How does a small protein grip a surface that is both positively charged and greasy? The site on this target, the ribonuclease P protein component of a Flavobacteriaceae bacterium, set lysines and arginines beside exposed hydrophobic side chains. Every structure and binding outcome described here was computed, not measured.

Target sequence: MTHGLPKDERLKGRHWFGVLFQQGQSIKRFPLKLVHTPVTDTPHNLFGVSVPKRNVPKAVNRNRIKRQIREAYRLNKSLAGTQEFGALFFIYQGRESLPYARIEQAVKDLLMRYAQTKKVVDEA

Starting binder, a 90-residue minibinder: MFDKFIELVGKVAKIDKKFRKELLKALRNYKKTGDDDDEIEIKTILIDAIQENPELRKALGDEAEEIFENFREVFDRLFEELEEIEKEEQ

The two are predicted to dock like this:
């Protein structure tokens, strides 16, 4: 949930899953996949995270991984850029826990690559 | 209502046994628990399938509002469809 990630930046509304289902694009950097779509009604990005039960069966491990991804995002979210916001949904694709450094590097890479997709749209 | 989406998920499930089994397991878990983690699991499996199957993406686009507003019923109908397919292949 919760540490330093304000409620209005959280992708928690059921409506956002519909938008991601229909219009989401994805990029991958193991152990993460980022599904993203533009938003126009908020002054910031929206963040969501999933750690699939089929990959990580125990809830304690899923919760730990969710916290790692949230922390990595919170600390690095400026890499997504400060304009042209999106709904950003991170999906854990690993089968086991990994060191925070691995999680953080994947988040950073995905955010930088996400920012590049926006540069292409802006130039078009 | 959302009949085309259900039909197309069924077609994918007939071809891709791994997808069918994973989705069925997630649906069974959700029916048992009603837990947010189980709901998100179902949605994540569907997102993956939609991104890999253009026909599913189109059907979702055509029926998006109905699906999103009725996701409980969508899950029930998916469960019924996939269980029938599983039984026919037993």
């Amino acid at each position: 949930m919760t540490h330093g990630l304000p409620k209005d930046e959280r992708l928690k509304g059921r409506h956002w899953f519909g938008v991601l289902f229909q219009q989401g694009q994805s990029i991958k950097r193991f152990p993460l996949k980022l599904v993203h779509t533009p938003v126009t009604d908020t002054p910031h990005n929206l963040f969501g995270v999933s750690v699939p039960k089929r990959n990580v069966p125990k809830a304690v491990n899923r919760n730990r991984i969710k916290r790692q991804i949230r922390e990595a995002y919170r600390l690095n979210k400026s890499l997504a850029g400060t304009q042209e916001f999106g709904a950003l949904f991170f999906i854990y694709q690993g089968r086991e826990s990994l060191p925070y450094a691995r999680i953080e590097q994947a988040v950073k890479d995905l955010l930088m690559r996400y920012a590049q997709t926006k540069k292409v749209v802006d130039e078009a | 209502m959302f009949d085309k989406f259900i039909e197309l998920v069924g077609k994918v499930a007939k071809i891709d046994k791994k997808f069918r089994k994973e989705l069925l397991k997630a649906l069974r878990n959700y029916k048992k628990t009603g837990d947010d983690d189980d709901e998100i699991e179902i949605k994540t499996i569907l997102i993956d399938a939609i991104q890999e199957n253009p026909e599913l993406r189109k059907a979702l686009g055509d029926e998006a509002e109905e699906i999103f507003e009725n996701f409980r019923e969508v899950f029930d109908r998916l469960f019924e469809e996939l269980e029938e397919i599983e039984k026919e292949e037993q």

The binder initially made most of its contacts through helix 3, with help from helices 2 and 4. In each round, a script mutated the incumbent, the best design so far.

Round 1 introduced p.Glu41Gly/p.Ile45Val, and the model expected diminished binding. Binder Glu41 had rested against a target loop at Pro52 and Lys53, hydrogen-bonding to the Lys53 backbone and forming a salt bridge with Arg54, which binder Ile45 only grazed. Glycine has no side chain for that work, and the variant could not be placed reliably.

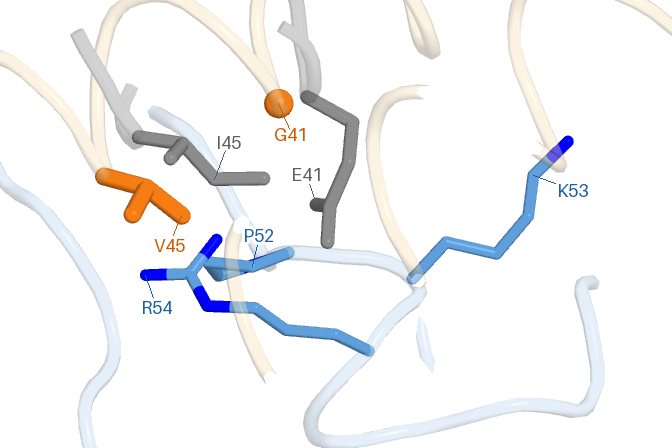
Mutations p.Glu41Gly/p.Ile45Val beside target Pro52, Lys53 and Arg54, with old side chains gray, new ones orange and target residues blue. These views use one predicted model apiece and draw its polar contacts as dashes; the discussion ignores those that don't recur across predictions.

In round 2's p.Glu41Arg/p.Lys43Gln variant, predicted recognition was poorer. Binder Lys43 had leaned on target Phe17, and the new Arg41 would bring positive charge to an already positive loop. Repulsion was plausible, although no dependable pose emerged to show it.

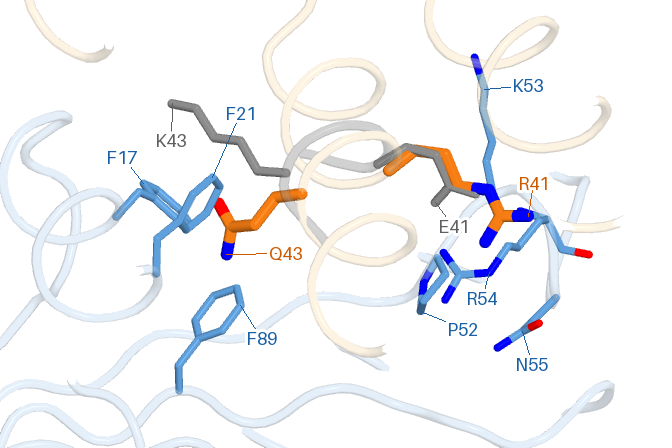
Mutations p.Glu41Arg/p.Lys43Gln, overlaid on the earlier pose, near target Phe17, Lys53 and Arg54.

Round 3 tried p.Glu41Lys/p.Phe68Leu, with a large predicted loss in complex formation. This again reversed the charge at binder position 41, and removed a helix 4 ring that had lain against target Arg14. The binding geometry became uncertain.

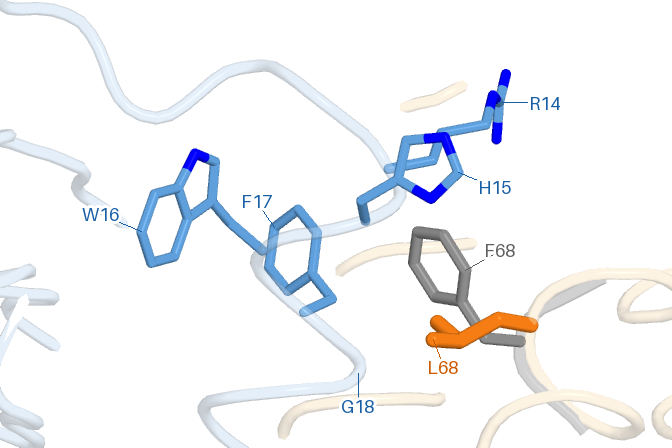
Mutation p.Phe68Leu, overlaid on the earlier pose, near target Arg14, Phe17 and Gly18.

Round 4's p.Glu22Val/p.Ala64Asp variant was predicted to perform worse than the incumbent. Binder Glu22, in helix 2, had touched target Arg54, while Ala64, in helix 4, skimmed target Gln22. Losing an acid near arginine or crowding one into alanine's space could have hurt, but no trustworthy structure settled it.

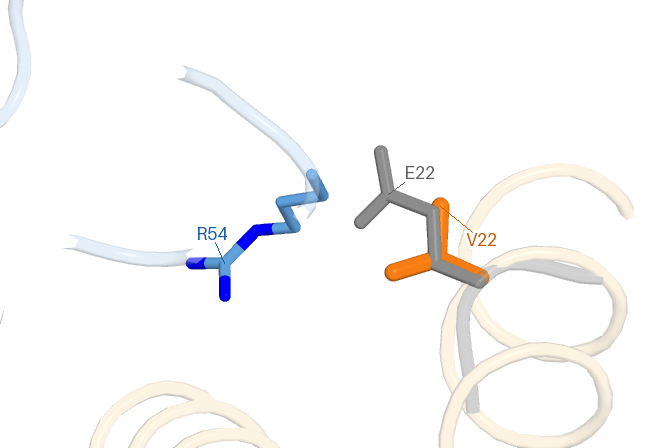
Mutation p.Glu22Val, overlaid on the earlier pose, beside target Arg54.

Given p.Glu41Tyr/p.Gln51Ser in round 5, the model expected weaker binding. Tyrosine could not reproduce the salt bridge to target Arg54, and serine was probably too short for binder Gln51's hydrogen bond to target Lys33. No convincing complex resulted.

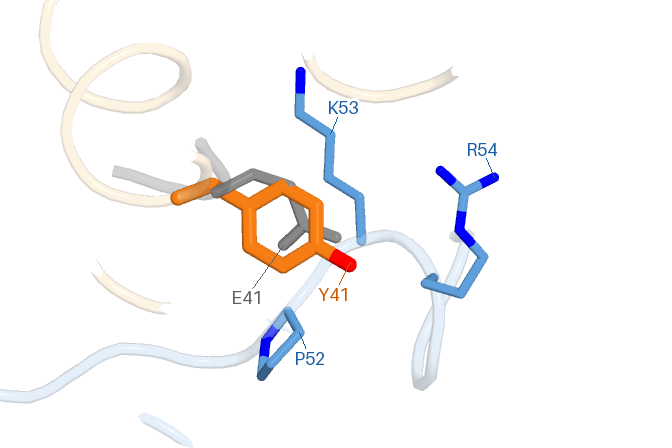
Mutation p.Glu41Tyr beside target Pro52, Lys53 and Arg54.

With p.Ile47Leu/p.Asp48Glu/p.Gly61Val in round 6, predicted recognition was far better. Binder Leu47 kept isoleucine's contacts with target Phe21 and Phe89 and added Leu20 and Val35, suggesting a better fit to this hydrophobic patch. The longer Glu48 gave up the salt bridge to target Lys33, kept the one to Arg54, and reached Ile91 and Gln93. Binder Val61 settled against target Gln22, and binder Arg57 gained hydrogen bonds to the target backbone. All three mutations were carried forward, their individual contributions unresolved.

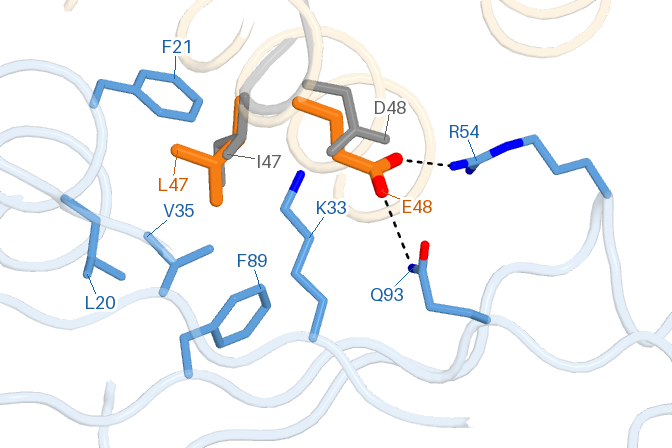
Mutations p.Ile47Leu/p.Asp48Glu among target Leu20, Phe21, Val35, Arg54, Phe89 and Gln93.

Round 7 brought p.Glu41Arg/p.Phe68Leu and a steep predicted loss. Binder Phe68 by then covered target Gly18, Phe21 and Gln22. As in round 3, shrinking it while making position 41 positive left the model unable to dock the binder with confidence.

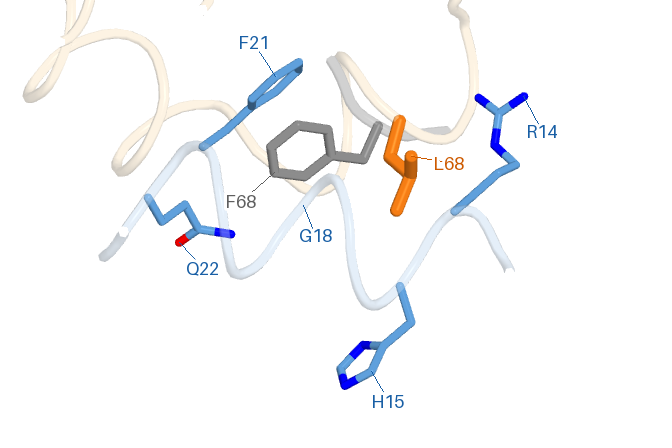
Mutation p.Phe68Leu, overlaid on the earlier pose, near target Gly18, Phe21 and Gln22.

Round 8's p.Leu47Trp/p.Arg57His variant fell far behind the incumbent in prediction. Tryptophan may have overfilled the leucine's seat, while histidine lacked the reach of binder Arg57, which had hydrogen-bonded from helix 4 to the backbone of target Phe21, Gln22 and Gly24. The pose was unreliable.

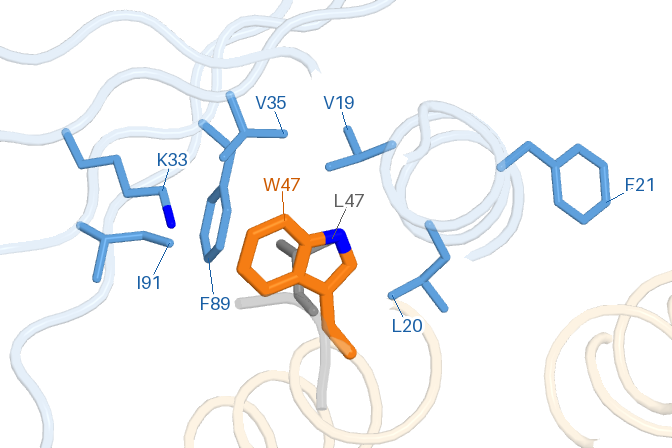
Mutation p.Leu47Trp among target Leu20, Phe21, Val35 and Phe89.

Given p.Arg57Lys/p.Ala64Gln/p.Glu69Lys in round 9, expected binding was greatly diminished. Binder Lys57 preserved the charge but none of the backbone hydrogen bonds, hinting that arginine's broad, forked tip mattered. Gln64 only brushed target Phe17 and Phe21 where alanine had nestled against Gln22, and Lys69 lost glutamate's faint contact with target Arg14.

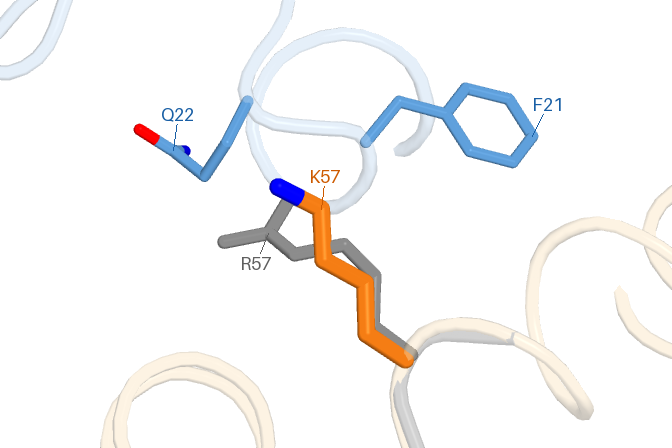
Mutation p.Arg57Lys near target Phe21 and Gln22, with the old binder overlaid on the new pose.

In round 10's p.Glu22Asp/p.Asp37Glu variant, modelled recognition was better. Binder Asp22 retained the salt bridge that glutamate had by then formed with target Arg54. At position 37, aspartate had been making only marginal contact with target Lys66; glutamate, one carbon longer, paired with both Arg62 and Lys66 and lay against Lys53. That reach was the likelier source of the gain, and both mutations were kept.

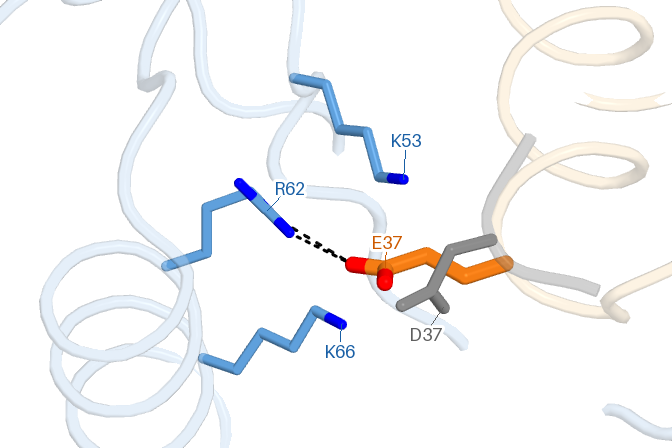
Mutation p.Asp37Glu near target Lys53, Arg62 and Lys66.

Round 11 tested p.Glu41Asp/p.Lys43Leu/p.Ile50Val, which made no clear difference to predicted complex formation. Binder Asp41 lost target Pro52 and Arg54 but held the Lys53 backbone. Leu43 touched target Phe17 and Phe21 as lysine had, and Val50 stayed on Phe21. These substitutions seemed tolerable together, but the incumbent remained.

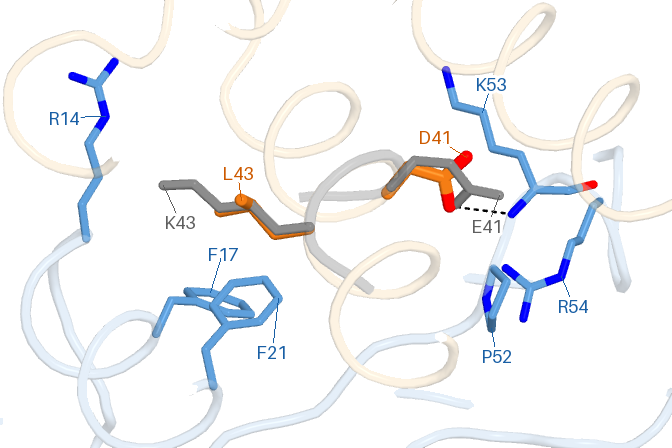
Mutations p.Glu41Asp/p.Lys43Leu near target Phe17, Phe21, Lys53 and Arg54.

In round 12, p.Thr44Val/p.Arg57Lys/p.Phe71Ile was predicted to underperform the incumbent. Binder Val44 resembled threonine in shape but lacked the hydroxyl that had bonded to target Ser50. Lys57 again failed to replace arginine's hydrogen bonds, and Ile71, in helix 5, lost phenylalanine's contact with target Phe21.

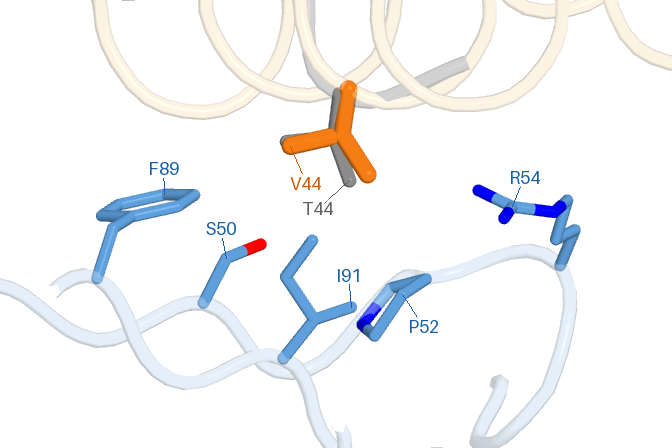
Mutation p.Thr44Val near target Ser50, Phe89 and Ile91.

Given p.Lys43Leu/p.Gln51Leu in round 13, the model expected improved binding. Binder Leu43 offered target Phe17 a nonpolar neighbor, though it no longer touched Phe21. Leu51 traded glutamine's hydrogen bonds to the backbone of target Gly24 and Ser26 for packing against Ser26 and Val35. Extending the hydrophobic face plausibly outweighed those bonds, and the pair entered the incumbent.

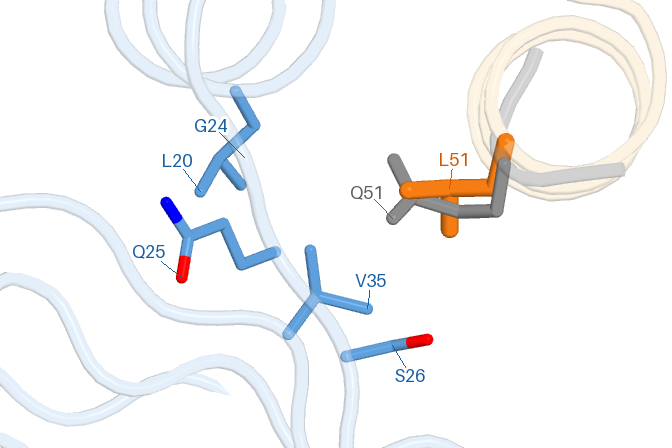
Mutation p.Gln51Leu near target Gly24, Ser26 and Val35.

In round 14's p.Glu41Asp/p.Leu46Tyr/p.Arg57Ile variant, predicted recognition was far poorer. The binder shifted: Tyr46 met target Leu20 where leucine had met Phe21, and Ile57 touched Phe21 and Gln23 without arginine's hydrogen bonds. Asp41 behaved as in round 11, casting more suspicion on the other two mutations.

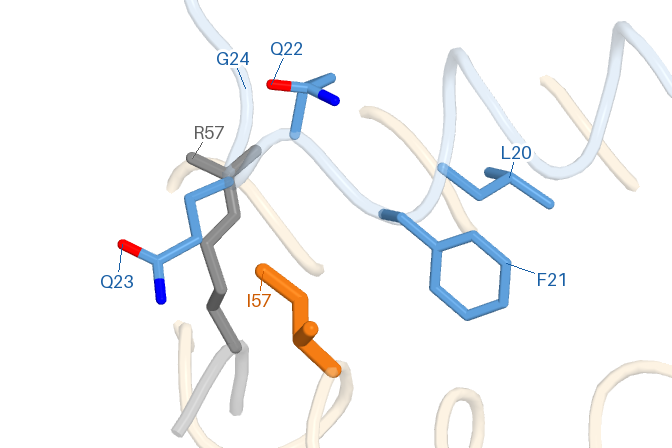
Mutation p.Arg57Ile near target Phe21, Gln22, Gln23 and Gly24.

Round 15 applied p.Glu39Ser/p.Leu43Trp, and the predicted consequence was a loss. Binder Ser39 abandoned glutamate's salt bridge with target Arg14. Trp43 spanned target Phe17 and Phe21, but binder Thr44 lost its bond to Ser50 and binder Leu46 left Phe21, so the bulkier ring may have unsettled its neighbors.

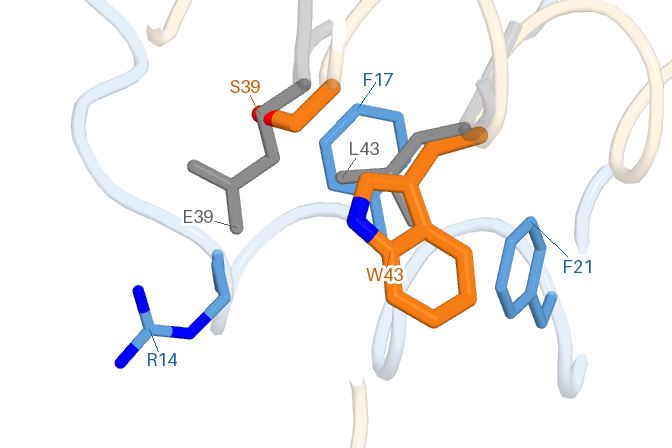
Mutations p.Glu39Ser/p.Leu43Trp near target Arg14, Phe17 and Phe21.

Round 16's p.Glu39Asp/p.Leu47Arg variant was predicted to perform far worse than the incumbent, with no credible pose. Aspartate shortened the acid paired with target Arg14. Probably more damaging, binder Arg47 would have to bury a charge among target Leu20, Phe21, Val35 and Phe89.

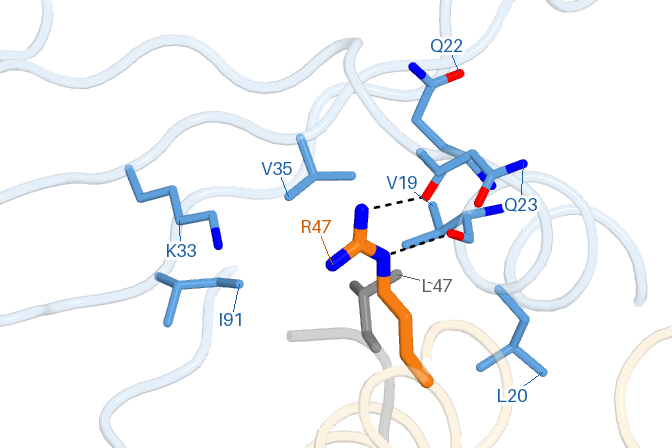
Mutation p.Leu47Arg near target Leu20, Val35 and Ile91.

Given p.Glu41Asp/p.Phe71Ile in round 17, the model expected stronger binding. Binder Asp41 again held target Lys53 while giving up Pro52 and Arg54, and Ile71 touched target Arg14 as phenylalanine now did. Elsewhere, binder Thr44 gained packing against target Ser50, and Phe68 moved from target Gln22 to Arg14. The contacts did not clearly explain the gain. Both mutations were retained.

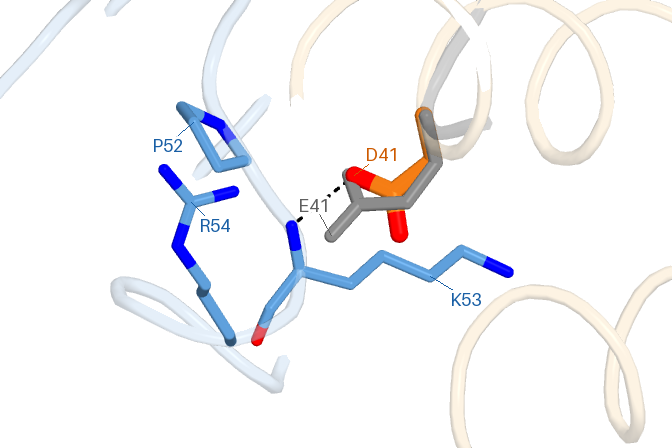
Mutation p.Glu41Asp beside target Pro52, Lys53 and Arg54.

With p.Leu47Phe/p.Arg57Asp in round 18, modelled recognition was much poorer, and the binder's placement was doubtful. Phenylalanine may have been too bulky for the leucine's hydrophobic seat, and aspartate could not donate arginine's hydrogen bonds to the backbone of target Phe21 and Gly24.

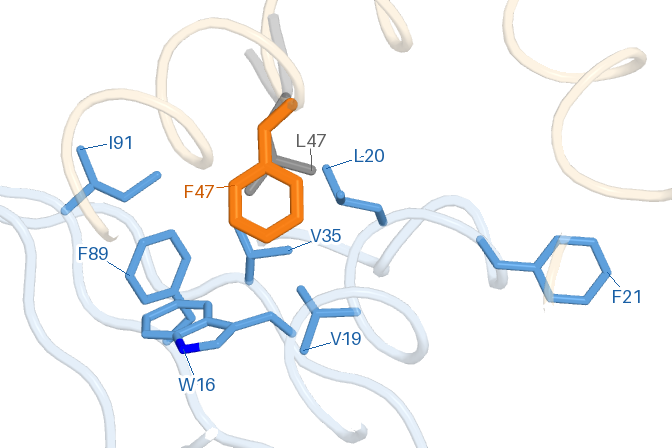
Mutation p.Leu47Phe among target Leu20, Phe21, Val35 and Phe89.

Round 19 introduced p.Asp38Trp/p.Ile45Trp, with a large predicted loss. Binder Trp38 lay against target Lys53, replacing aspartate's salt bridge, and Trp45 pressed on target Arg54, which isoleucine had only grazed. Binder Asp22 also lost its salt bridge to Arg54. Aromatic packing apparently did not compensate for the missing charge pairs.

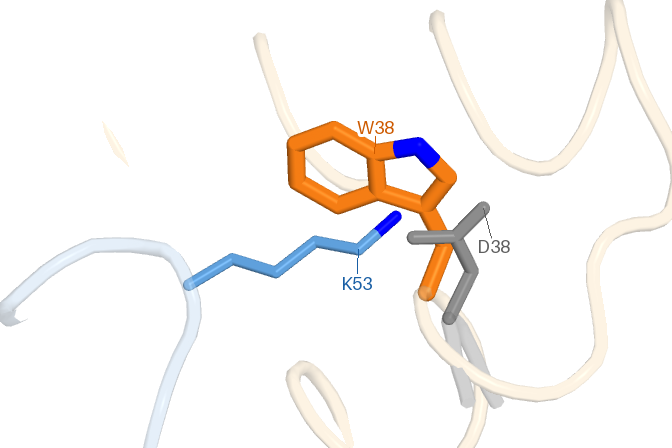
Mutation p.Asp38Trp beside target Lys53.

The best design overall came from round 17 and included the mutations of rounds 6, 10 and 13. It had a confidently modelled interface and was predicted to bind far better than the starting binder.

Final binder: MFDKFIELVGKVAKIDKKFRKDLLKALRNYKKTGDDEDEIDILTILLEAILENPELRKALVDEAEEIFENIREVFDRLFEELEEIEKEEQ

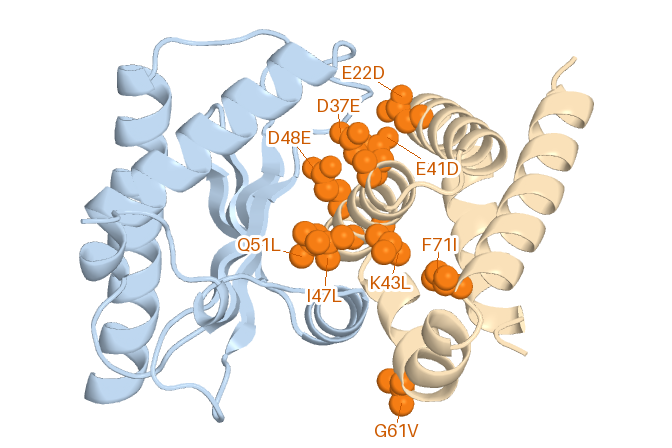
The final complex, with the target pale blue, the binder pale orange and side chains that differ from the start shown as orange spheres.

For this target, the predictions favored a hydrophobic center edged with acids, though no mutation was tested alone. The center was binder Leu47, seated among target Leu20, Phe21, Val35 and Phe89 and flanked by Leu43, Leu46, Ile50 and Leu51, with Phe68 covering target Phe17 and Phe21. Binder acids at 22, 37, 38, 39 and 48 met the target's arginines and lysines, and either glutamate or aspartate at 41 held the target Lys53 backbone. Two further polar anchors were favored: binder Thr44's hydroxyl at target Ser50, and binder Arg57 at the target backbone around Phe21 and Gly24.

The predictions argued against aromatic or positive side chains at binder position 47, non-acidic residues at 41, replacing Arg57 even with lysine, shrinking Phe68, and trading salt bridges for bulk.